Q: The target is a SAM-dependent methyltransferase from Bacillota, and the binder is a 64-residue minibinder.
Target sequence: MKLSTRLHTIFEMVQDNCIAADIGCDHGLLPIALIQAGKCSHVYACDMRKGPLSRAQEAIAQCGLQDAITTRLCDGLQGLGDDVEVVIIAGMGFDTICHILTQGMDKVEHYKQIILQCNSRMEAMRRWLHENGFTIDAEELVKDHHYYQLLSVHKAPCTMREEQYLFGIHLDQHPLFKEYWTYILDKQKKL
Starting binder sequence: MLTKREKRIQLLYIRKGLRKMGSSVSPELIELVDEVAEDVSDEDLERFKKTDPELVDDYLKRRQ

Computed backbone of the complex, before any changes:
Amino acid sequence: MKLSTRLHTIFEMVQDNCIAADIGCDHGLLPIALIQAGKCSHVYACDMRKGPLSRAQEAIAQCGLQDAITTRLCDGLQGLGDDVEVVIIAGMGFDTICHILTQGMDKVEHYKQIILQCNSRMEAMRRWLHENGFTIDAEELVKDHHYYQLLSVHKAPCTMREEQYLFGIHLDQHPLFKEYWTYILDKQKKL
Amino acid sequence: MLTKREKRIQLLYIRKGLRKMGSSVSPELIELVDEVAEDVSDEDLERFKKTDPELVDDYLKRRQ
Repeated sequence: MKLSTRLHTIFEMVQDNCIAADIGCDHGLLPIALIQAGKCSHVYACDMRKGPLSRAQEAIAQCGLQDAITTRLCDGLQGLGDDVEVVIIAGMGFDTICHILTQGMDKVEHYKQIILQCNSRMEAMRRWLHENGFTIDAEELVKDHHYYQLLSVHKAPCTMREEQYLFGIHLDQHPLFKEYWTYILDKQKKL
Repeated sequence: MLTKREKRIQLLYIRKGLRKMGSSVSPELIELVDEVAEDVSDEDLERFKKTDPELVDDYLKRRQ
């Protein structure tokens, strides 16, 4: 399996025995991995761009997975059926993620798990999630070429302290937390 | 994007958050913040007092 560290971490975060949707599926690597490992019984591979979606369709066909993975040319959550339990929205900016969730809020209320990978502005992302009635169930920190934070959330109100928007809820216990914040602070040094 | 002044104010917000979080790694990271922010100017503090006076008070108390 040739998943990047980021995609592999998302793969690990997906709950077992579910029907999932990968929003912005790119070339379809994550949907294929989810089916082949038996984590998902079905996956919707969604992208609004025809090029990436065509490459996903080719990869799915080469693996013989056309019956287990449905491709959709769609915008955000609009093309998803009521059978979807887990949604993945990864590799997107803060404003895009908020737009997708807002436009699909009627569907969002029913998902068991939403996995988010926001490219930047994680304090704003956590604040927005809290203000809009989401609970952060899990957090991951991964290093590849860049540091990435991943959130697993669901629609339910929660309490959060101000410092948790920036530092996360339990992320300070992650093995990479000190290294990550050292890196962030070192970038602000004048040398 | 951020100016030198804005970066130093952001460091004060990070410092405040680390103290409130109270994690086992907070003391080390607070020391690094203080090292990085060693030249927070009086001008920056005066500007920041107008927008977040409680944060400035906390910073000054910790450096005594």
Every structure and verdict discussed here is a model's computed view of the interface, not a laboratory measurement.

Q: The first design carries Q10F and Y13R, both in the binder's helix 1. Q10 hydrogen-bonds to the target's Q188, while Y13 has no steady target contact. Statement: these edits would impair recognition of the target. True?

A: Not true; recognition is predicted to improve. F10 now lies against the target's I184 and Q188, and R13 forms a salt bridge with E123, though it also sits near the like-charged R127. A plausible reason is that the pair adds apolar surface and an opposite charge where each has a partner. The two edits came together, so neither earns the credit alone. Both carry forward into the current lead.

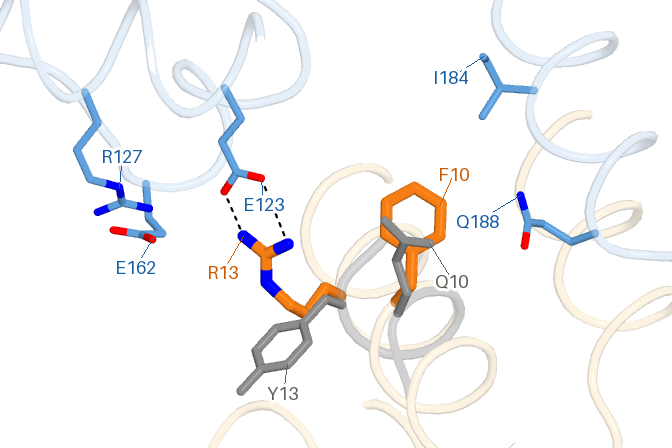
Q10F and Y13R near the target's E123, R127, I184 and Q188, with old side chains in gray, new ones in orange and target residues in blue. Throughout, dashed lines are the polar contacts of just the one model drawn; a bond that most other predictions lack is treated as absent in the text.

Q: Next come L18K in helix 1 and V33M in helix 2. In the current lead, L18 rests on the target's F167 and V33 on its L185. Do these edits make the binder–target association less stable?

A: Yes, the association is predicted to become much less stable. The model no longer settles on a firm placement, so there are no new contacts to read. L18K probably hurts by putting a charge where an apolar side chain met an aromatic ring; the share due to V33M can't be separated. The lead stays as it was.

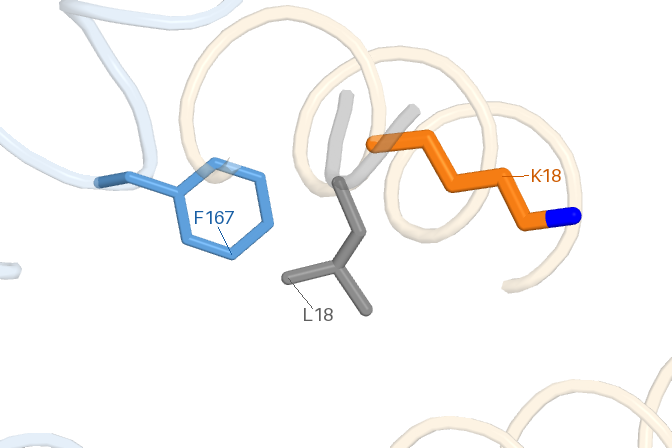
L18K laid onto the earlier design's pose, beside the target's F167.

Q: Now S23E, in the loop between the helices, with L29F in helix 2. S23 hydrogen-bonds to the target's D172 and packs against it; L29 packs on W181. Could you describe how this variant fares against the target compared with the current lead?

A: It is predicted to fare far worse, with no reliable docking. One likely problem is charge: E23 would bring a second acid up to D172, where serine is small and neutral. Whether L29F also does harm can't be told from this pair. Neither edit is kept.

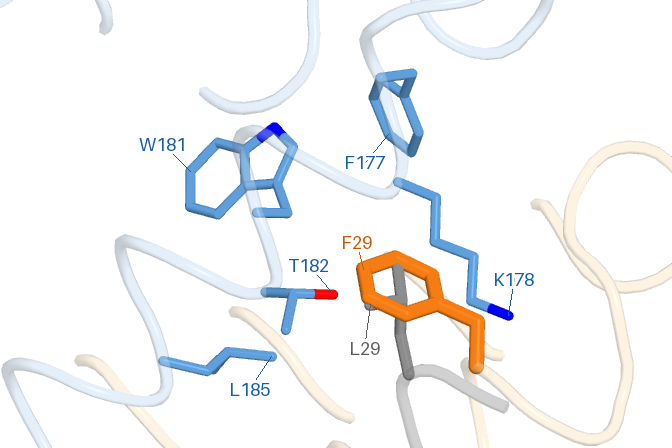
L29F near the target's F177, K178, W181, T182 and L185.

Q: Four edits arrive together: R13M, I14L and L18F in helix 1, and E28L in helix 2. R13 pairs with the target's E123 but lies close to R127. I14 packs on F167, W181 and L185, L18 packs on F167, and E28 both packs on K178 and forms a salt bridge with it. Evaluate the effect on the affinity of the binder for the target.

A: Affinity is predicted to drop sharply, and the interface can't be modelled with confidence. R13M and E28L each remove a charge that has an opposite partner on the target, which may well account for part of the loss. I14L and L18F remain apolar, and their separate effects are unknown. The lead is unchanged.

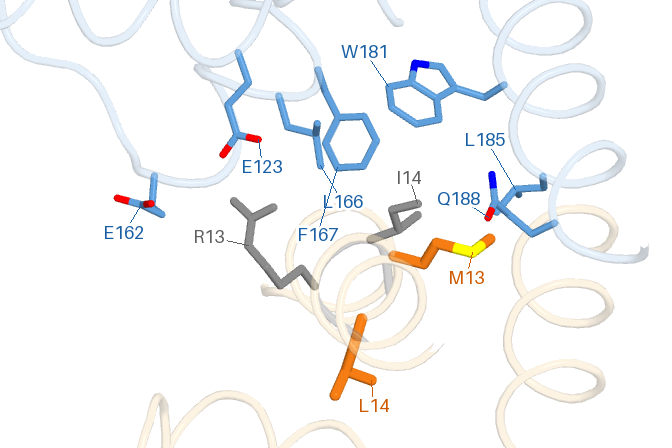
R13M and I14L laid onto the earlier design's pose, near target residues including E123, F167, W181 and L185.

Q: What happens to binding if we go with M21F, near the end of helix 1, and S24G, in the loop? M21 packs on the target's F167, D172 and F177, whereas S24 has no steady contact with it.

A: Binding is predicted to get far weaker, and no dependable pose emerges. Phenylalanine is apolar like methionine but more rigid, so it may adapt less well to this mixed surface. Glycine could also loosen the loop, and the pair doesn't show which matters more. The lead keeps M21 and S24.

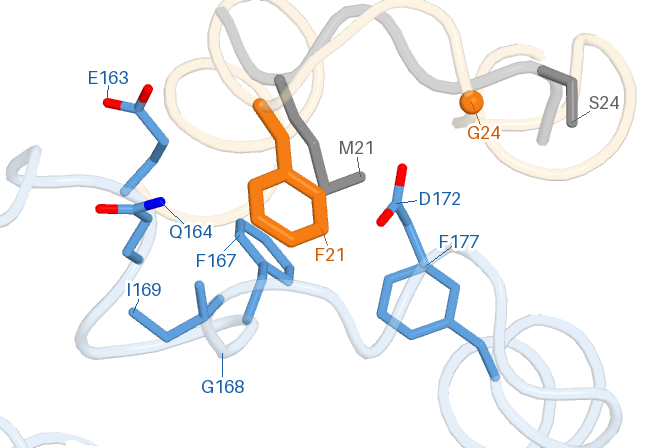
M21F and S24G near target residues including E163, F167, D172 and F177.

Q: The next design combines R13D in helix 1 with V33F, E35R and V36Q in helix 2. R13 has its salt bridge to the target's E123, again with R127 nearby. V33 packs on L185, E35 only grazes K189, and V36 packs on Q188 and K189. Statement: these edits would impair recognition of the target. True?

A: True; recognition is predicted to be badly impaired, and the binder's position becomes uncertain. Two of the edits reverse a charge: D13 would face the acidic E123, and R35 would face the basic K189. That repulsion is a reasonable suspect, though four simultaneous edits prevent a firm assignment. None is carried forward.

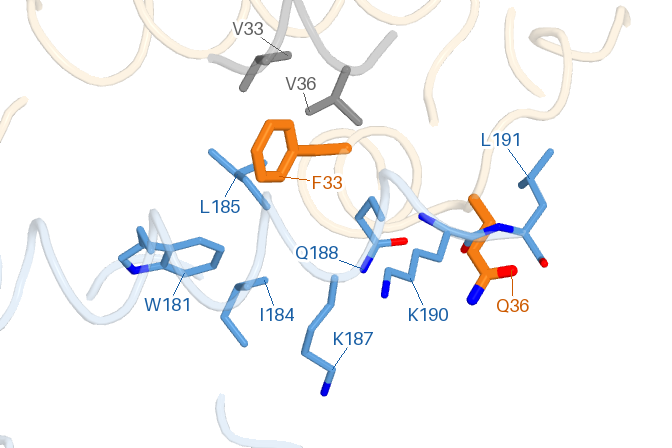
V36Q and V33F laid onto the earlier design's pose, near target residues including L185, Q188 and L191.

Q: L32F is tried alone, in helix 2. L32 packs on the target's T182 and L185. Does it make the binder–target association less stable?

A: Yes, the association is predicted to become much less stable. With a single edit, the loss belongs to L32F, at least in this version of the binder. No trustworthy contacts remain to explain it, but the larger ring may not fit here without adjustments elsewhere. L32 stays in the lead.

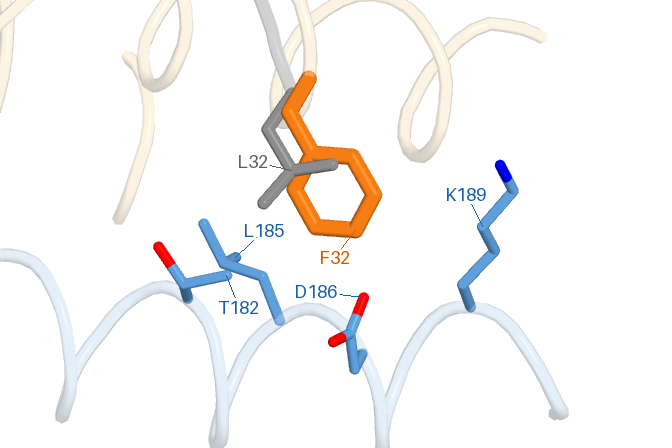
L32F near the target's T182, L185, D186 and K189.

Q: Now K7R, early in helix 1, and D39L, in helix 2. The side chain of K7 hydrogen-bonds to the backbone of the target's K190 and packs on L191; D39 has no steady contact. Could you describe how this variant fares compared with the current lead?

A: It is predicted to fare better. R7 packs on the target's Q188 and L191, and L39 makes light contact with Q188 and K189. Elsewhere, F10 shifts from I184 and Q188 to L166, L18 adds F177, K20 gains a salt bridge with E163, and R13 is no longer crowded by R127. Keeping a positive charge at 7 while swapping an acid for an apolar side chain at 39 may help, but the edits aren't separated. Both join the lead.

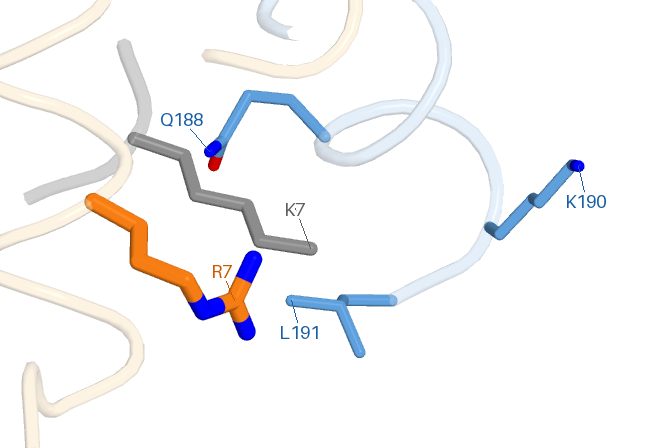
K7R near the target's Q188, K190 and L191.

Q: Against that lead come R7M and L11Y in helix 1, with E35Q and V36L in helix 2. R7 packs on the target's Q188 and L191, L11 lightly touches L185, E35 now has a salt bridge with K189, and V36 packs on K189. Evaluate the effect on the affinity of the binder for the target.

A: Affinity is predicted to fall by a large margin, with no clear binding pose left. E35Q gives up the charge that pairs with K189, a likely cost. R7M also removes a positive charge, but the four effects can't be pulled apart. The lead holds.

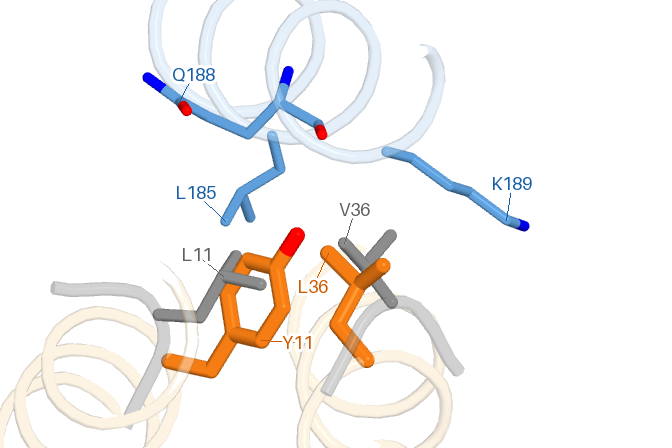
V36L and L11Y near the target's L185, Q188 and K189.

Q: What happens to binding if we go with R7Q in helix 1 and L29F in helix 2? R7 packs on the target's Q188 and L191, and L29 on F177 and W181.

A: Binding is predicted to get much weaker, although this time the contacts can be read. Q7 only brushes Q188 and loses L191. F29 keeps W181 and adds T182 and L185, but gives up F177. The binder's S26 also loses K178, and R13 moves close to R127 again. Extra contacts for the ring evidently don't rescue the pair, and the weaker hold at 7 may contribute. Neither edit is adopted.

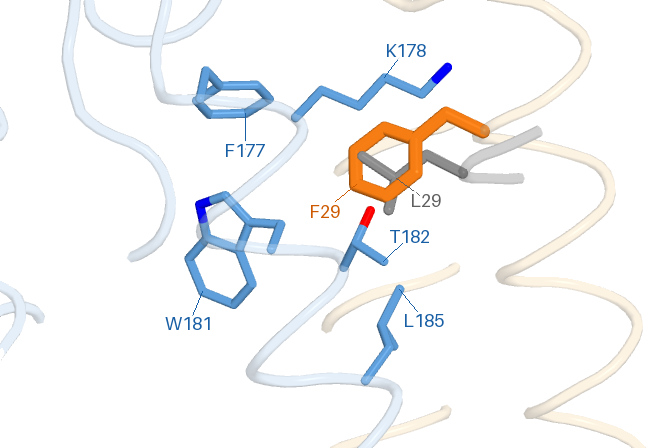
L29F near the target's F177, K178, W181, T182 and L185, in the design that also carries R7Q.

Q: Two helix 1 edits follow, R7I and R13Y. R7 again packs on the target's Q188 and L191, and R13 forms its salt bridge with E123. Statement: these edits would impair recognition of the target. True?

A: True; recognition is predicted to be severely impaired, and the docking is no longer well defined. Both edits discard a positive charge, and at 13 that charge has a clear acidic partner, so losing it is a sensible partial explanation. The lead retains both arginines.

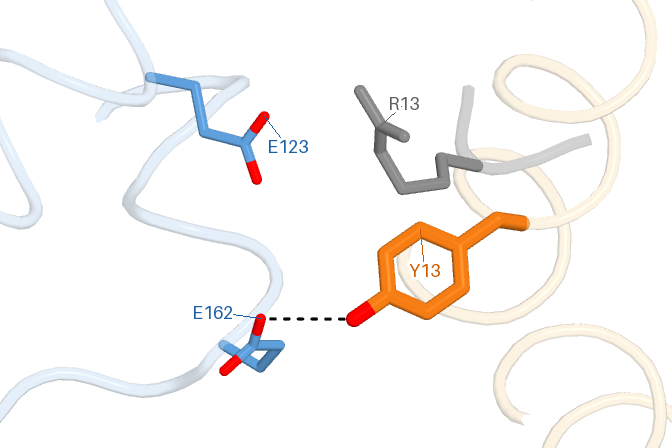
R13Y near the target's E123 and E162.

Q: E28S stands alone, in helix 2. E28 forms a salt bridge with the target's K178. Does the edit make the binder–target association less stable?

A: Yes, the association is predicted to become less stable, though the fall is not among the steepest. S28 still hydrogen-bonds to K178, but without the opposite charge, which probably makes for a weaker attraction. Other contacts shift too: F10 trades L166 for I184, S23 gains D172, L18 loses F177, S26 loses K178, and R13 nears R127. E28 stays.

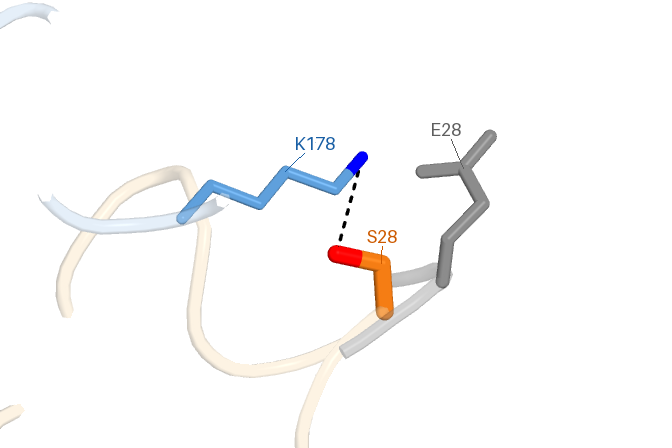
E28S near the target's K178.

Q: R19H is another single edit, in helix 1, at a position with no steady target contact. Could you describe how this variant fares compared with the current lead?

A: It is predicted to fare better. H19 doesn't touch the target steadily either, and no other contact change accounts for the gain, so the interface leaves it unexplained. The edit is carried forward all the same.

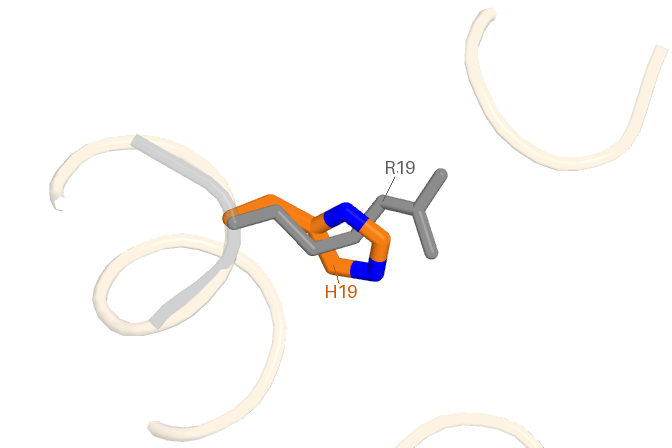
R19H, with no target residue close enough to be drawn.

Q: Four edits now come together: L11V in helix 1, G22A in the loop, and E31A and L32F in helix 2. L11 lightly touches the target's L185, L32 packs on T182 and L185, and G22 and E31 have no steady contact. Evaluate the effect on the affinity of the binder for the target.

A: Affinity is predicted to increase. F32 keeps T182 and L185 and reaches D186 and K189 as well, while V11 packs on Q188. A22 and A31 still make no steady contact. F10 regains I184, and L39 packs on K189. The ring's broader contact may help in this setting, although L32F alone failed in an earlier lead; which companion edits matter is unresolved. All four enter the lead.

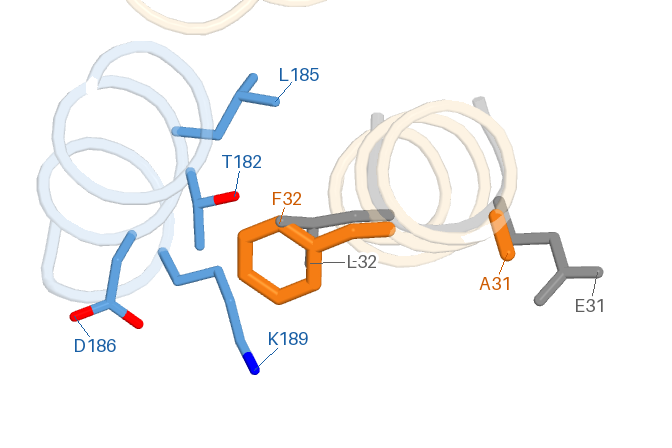
L32F and E31A near the target's T182, L185, D186 and K189.

Q: What happens to binding if we go with F10Y and M21Q in helix 1, plus E28Q and E35R in helix 2? F10 packs on the target's L166 and I184, and M21 on E163, F167 and D172. E28 now barely meets K178, and E35 has its salt bridge with K189.

A: Binding is predicted to get far weaker, with no settled arrangement to inspect. E35R would replace an attraction to K189 with a repulsion, the plainest likely fault. F10Y and M21Q also bring polarity to side chains resting on apolar groups, but their shares are unknown. The lead is untouched.

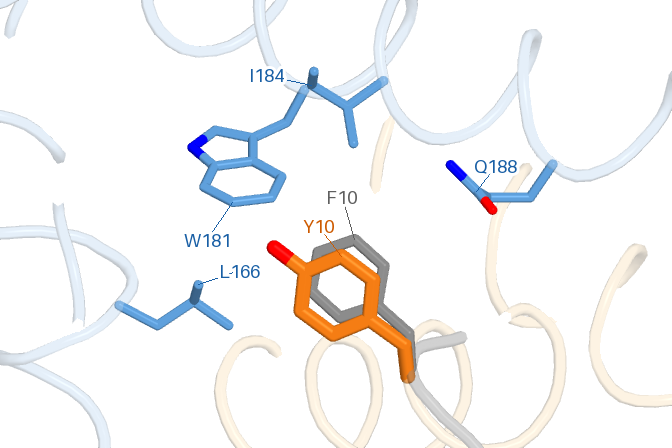
F10Y laid onto the earlier design's pose, near the target's L166, W181, I184 and Q188.

Q: R7K in helix 1 and F32L in helix 2 each bring back a residue used earlier. R7 packs on the target's L191, and F32 on T182, L185, D186 and K189. Statement: these edits would impair recognition of the target. True?

A: Not true; recognition is predicted to stay about steady. K7 packs on Q188 and its side chain hydrogen-bonds to the backbone of K190, while the binder's K4 picks up L191. L32 keeps T182 and L185 but loses D186 and K189. Lysine preserves the charge at 7 and leucine the apolar character at 32, which may be why little changes. With no gain, the lead stays in place.

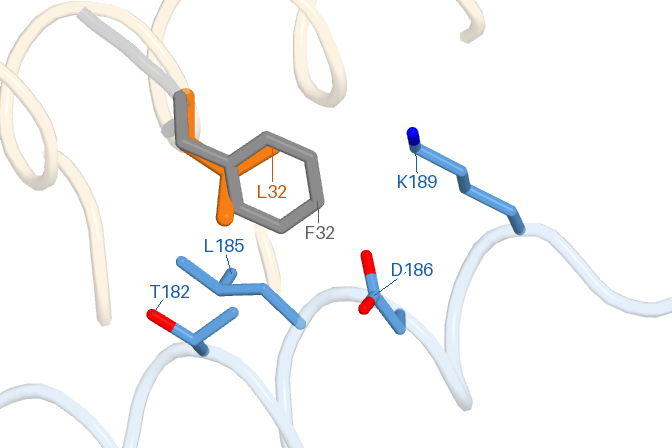
F32L near the target's T182, L185, D186 and K189.

Q: Which design finishes as the overall best?

A: The one with R7 and F32 still in place, combining Q10F, Y13R, K7R, D39L, R19H, L11V, G22A, E31A and L32F. It is predicted to bind far better than the start.
Final binder sequence: MLTKRERRIFVLRIRKGLHKMASSVSPELIAFVDEVAELVSDEDLERFKKTDPELVDDYLKRRQ

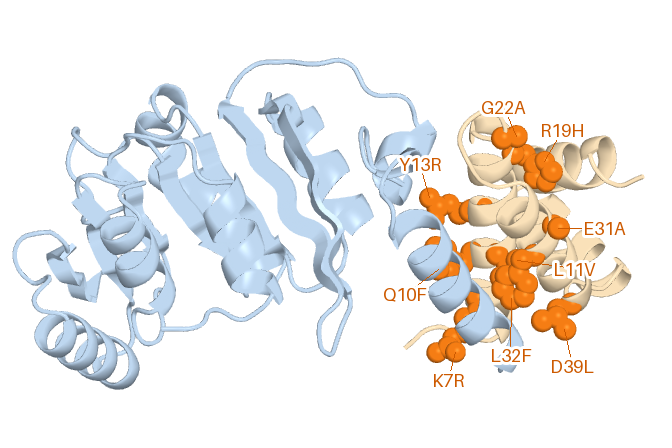
The whole final complex, with the target in pale blue, the binder in pale orange and the side chains that differ from the start as orange spheres.

Q: So what does this target want from a binder?

A: The predictions favor an apolar core flanked by matched charges. In helix 1, F10, I14, L18 and M21 cover a surface that includes the target's L166, F167, W181, I184 and L185. In helix 2, L29, F32 and V33 cover W181, T182 and L185, and V25 in the loop meets F177. Apolar character alone isn't enough: M21F, L29F and V33F all appear in failed designs, though always with other edits. Position 32 accepts leucine or phenylalanine in the later background, but phenylalanine failed in an earlier one.

For charge, the predictions favor R13 facing E123, K20 facing E163, E28 near K178 and E35 facing K189. The case for E28 is the cleanest, since E28S alone weakens predicted binding. Every design that replaces R13 or E35 fares far worse, but always with other edits. Position 7 seems to want a long, positively charged side chain: arginine and lysine serve, while designs with methionine, glutamine or isoleucine fail, again in company.

What to avoid, then, is a charge in the apolar core, an acid beside E123 or D172, and a base beside K189. Small loop residues look safest near D172, where S24 hydrogen-bonds in the final model. R19H is a reminder that some predicted gains have no explanation in the contacts.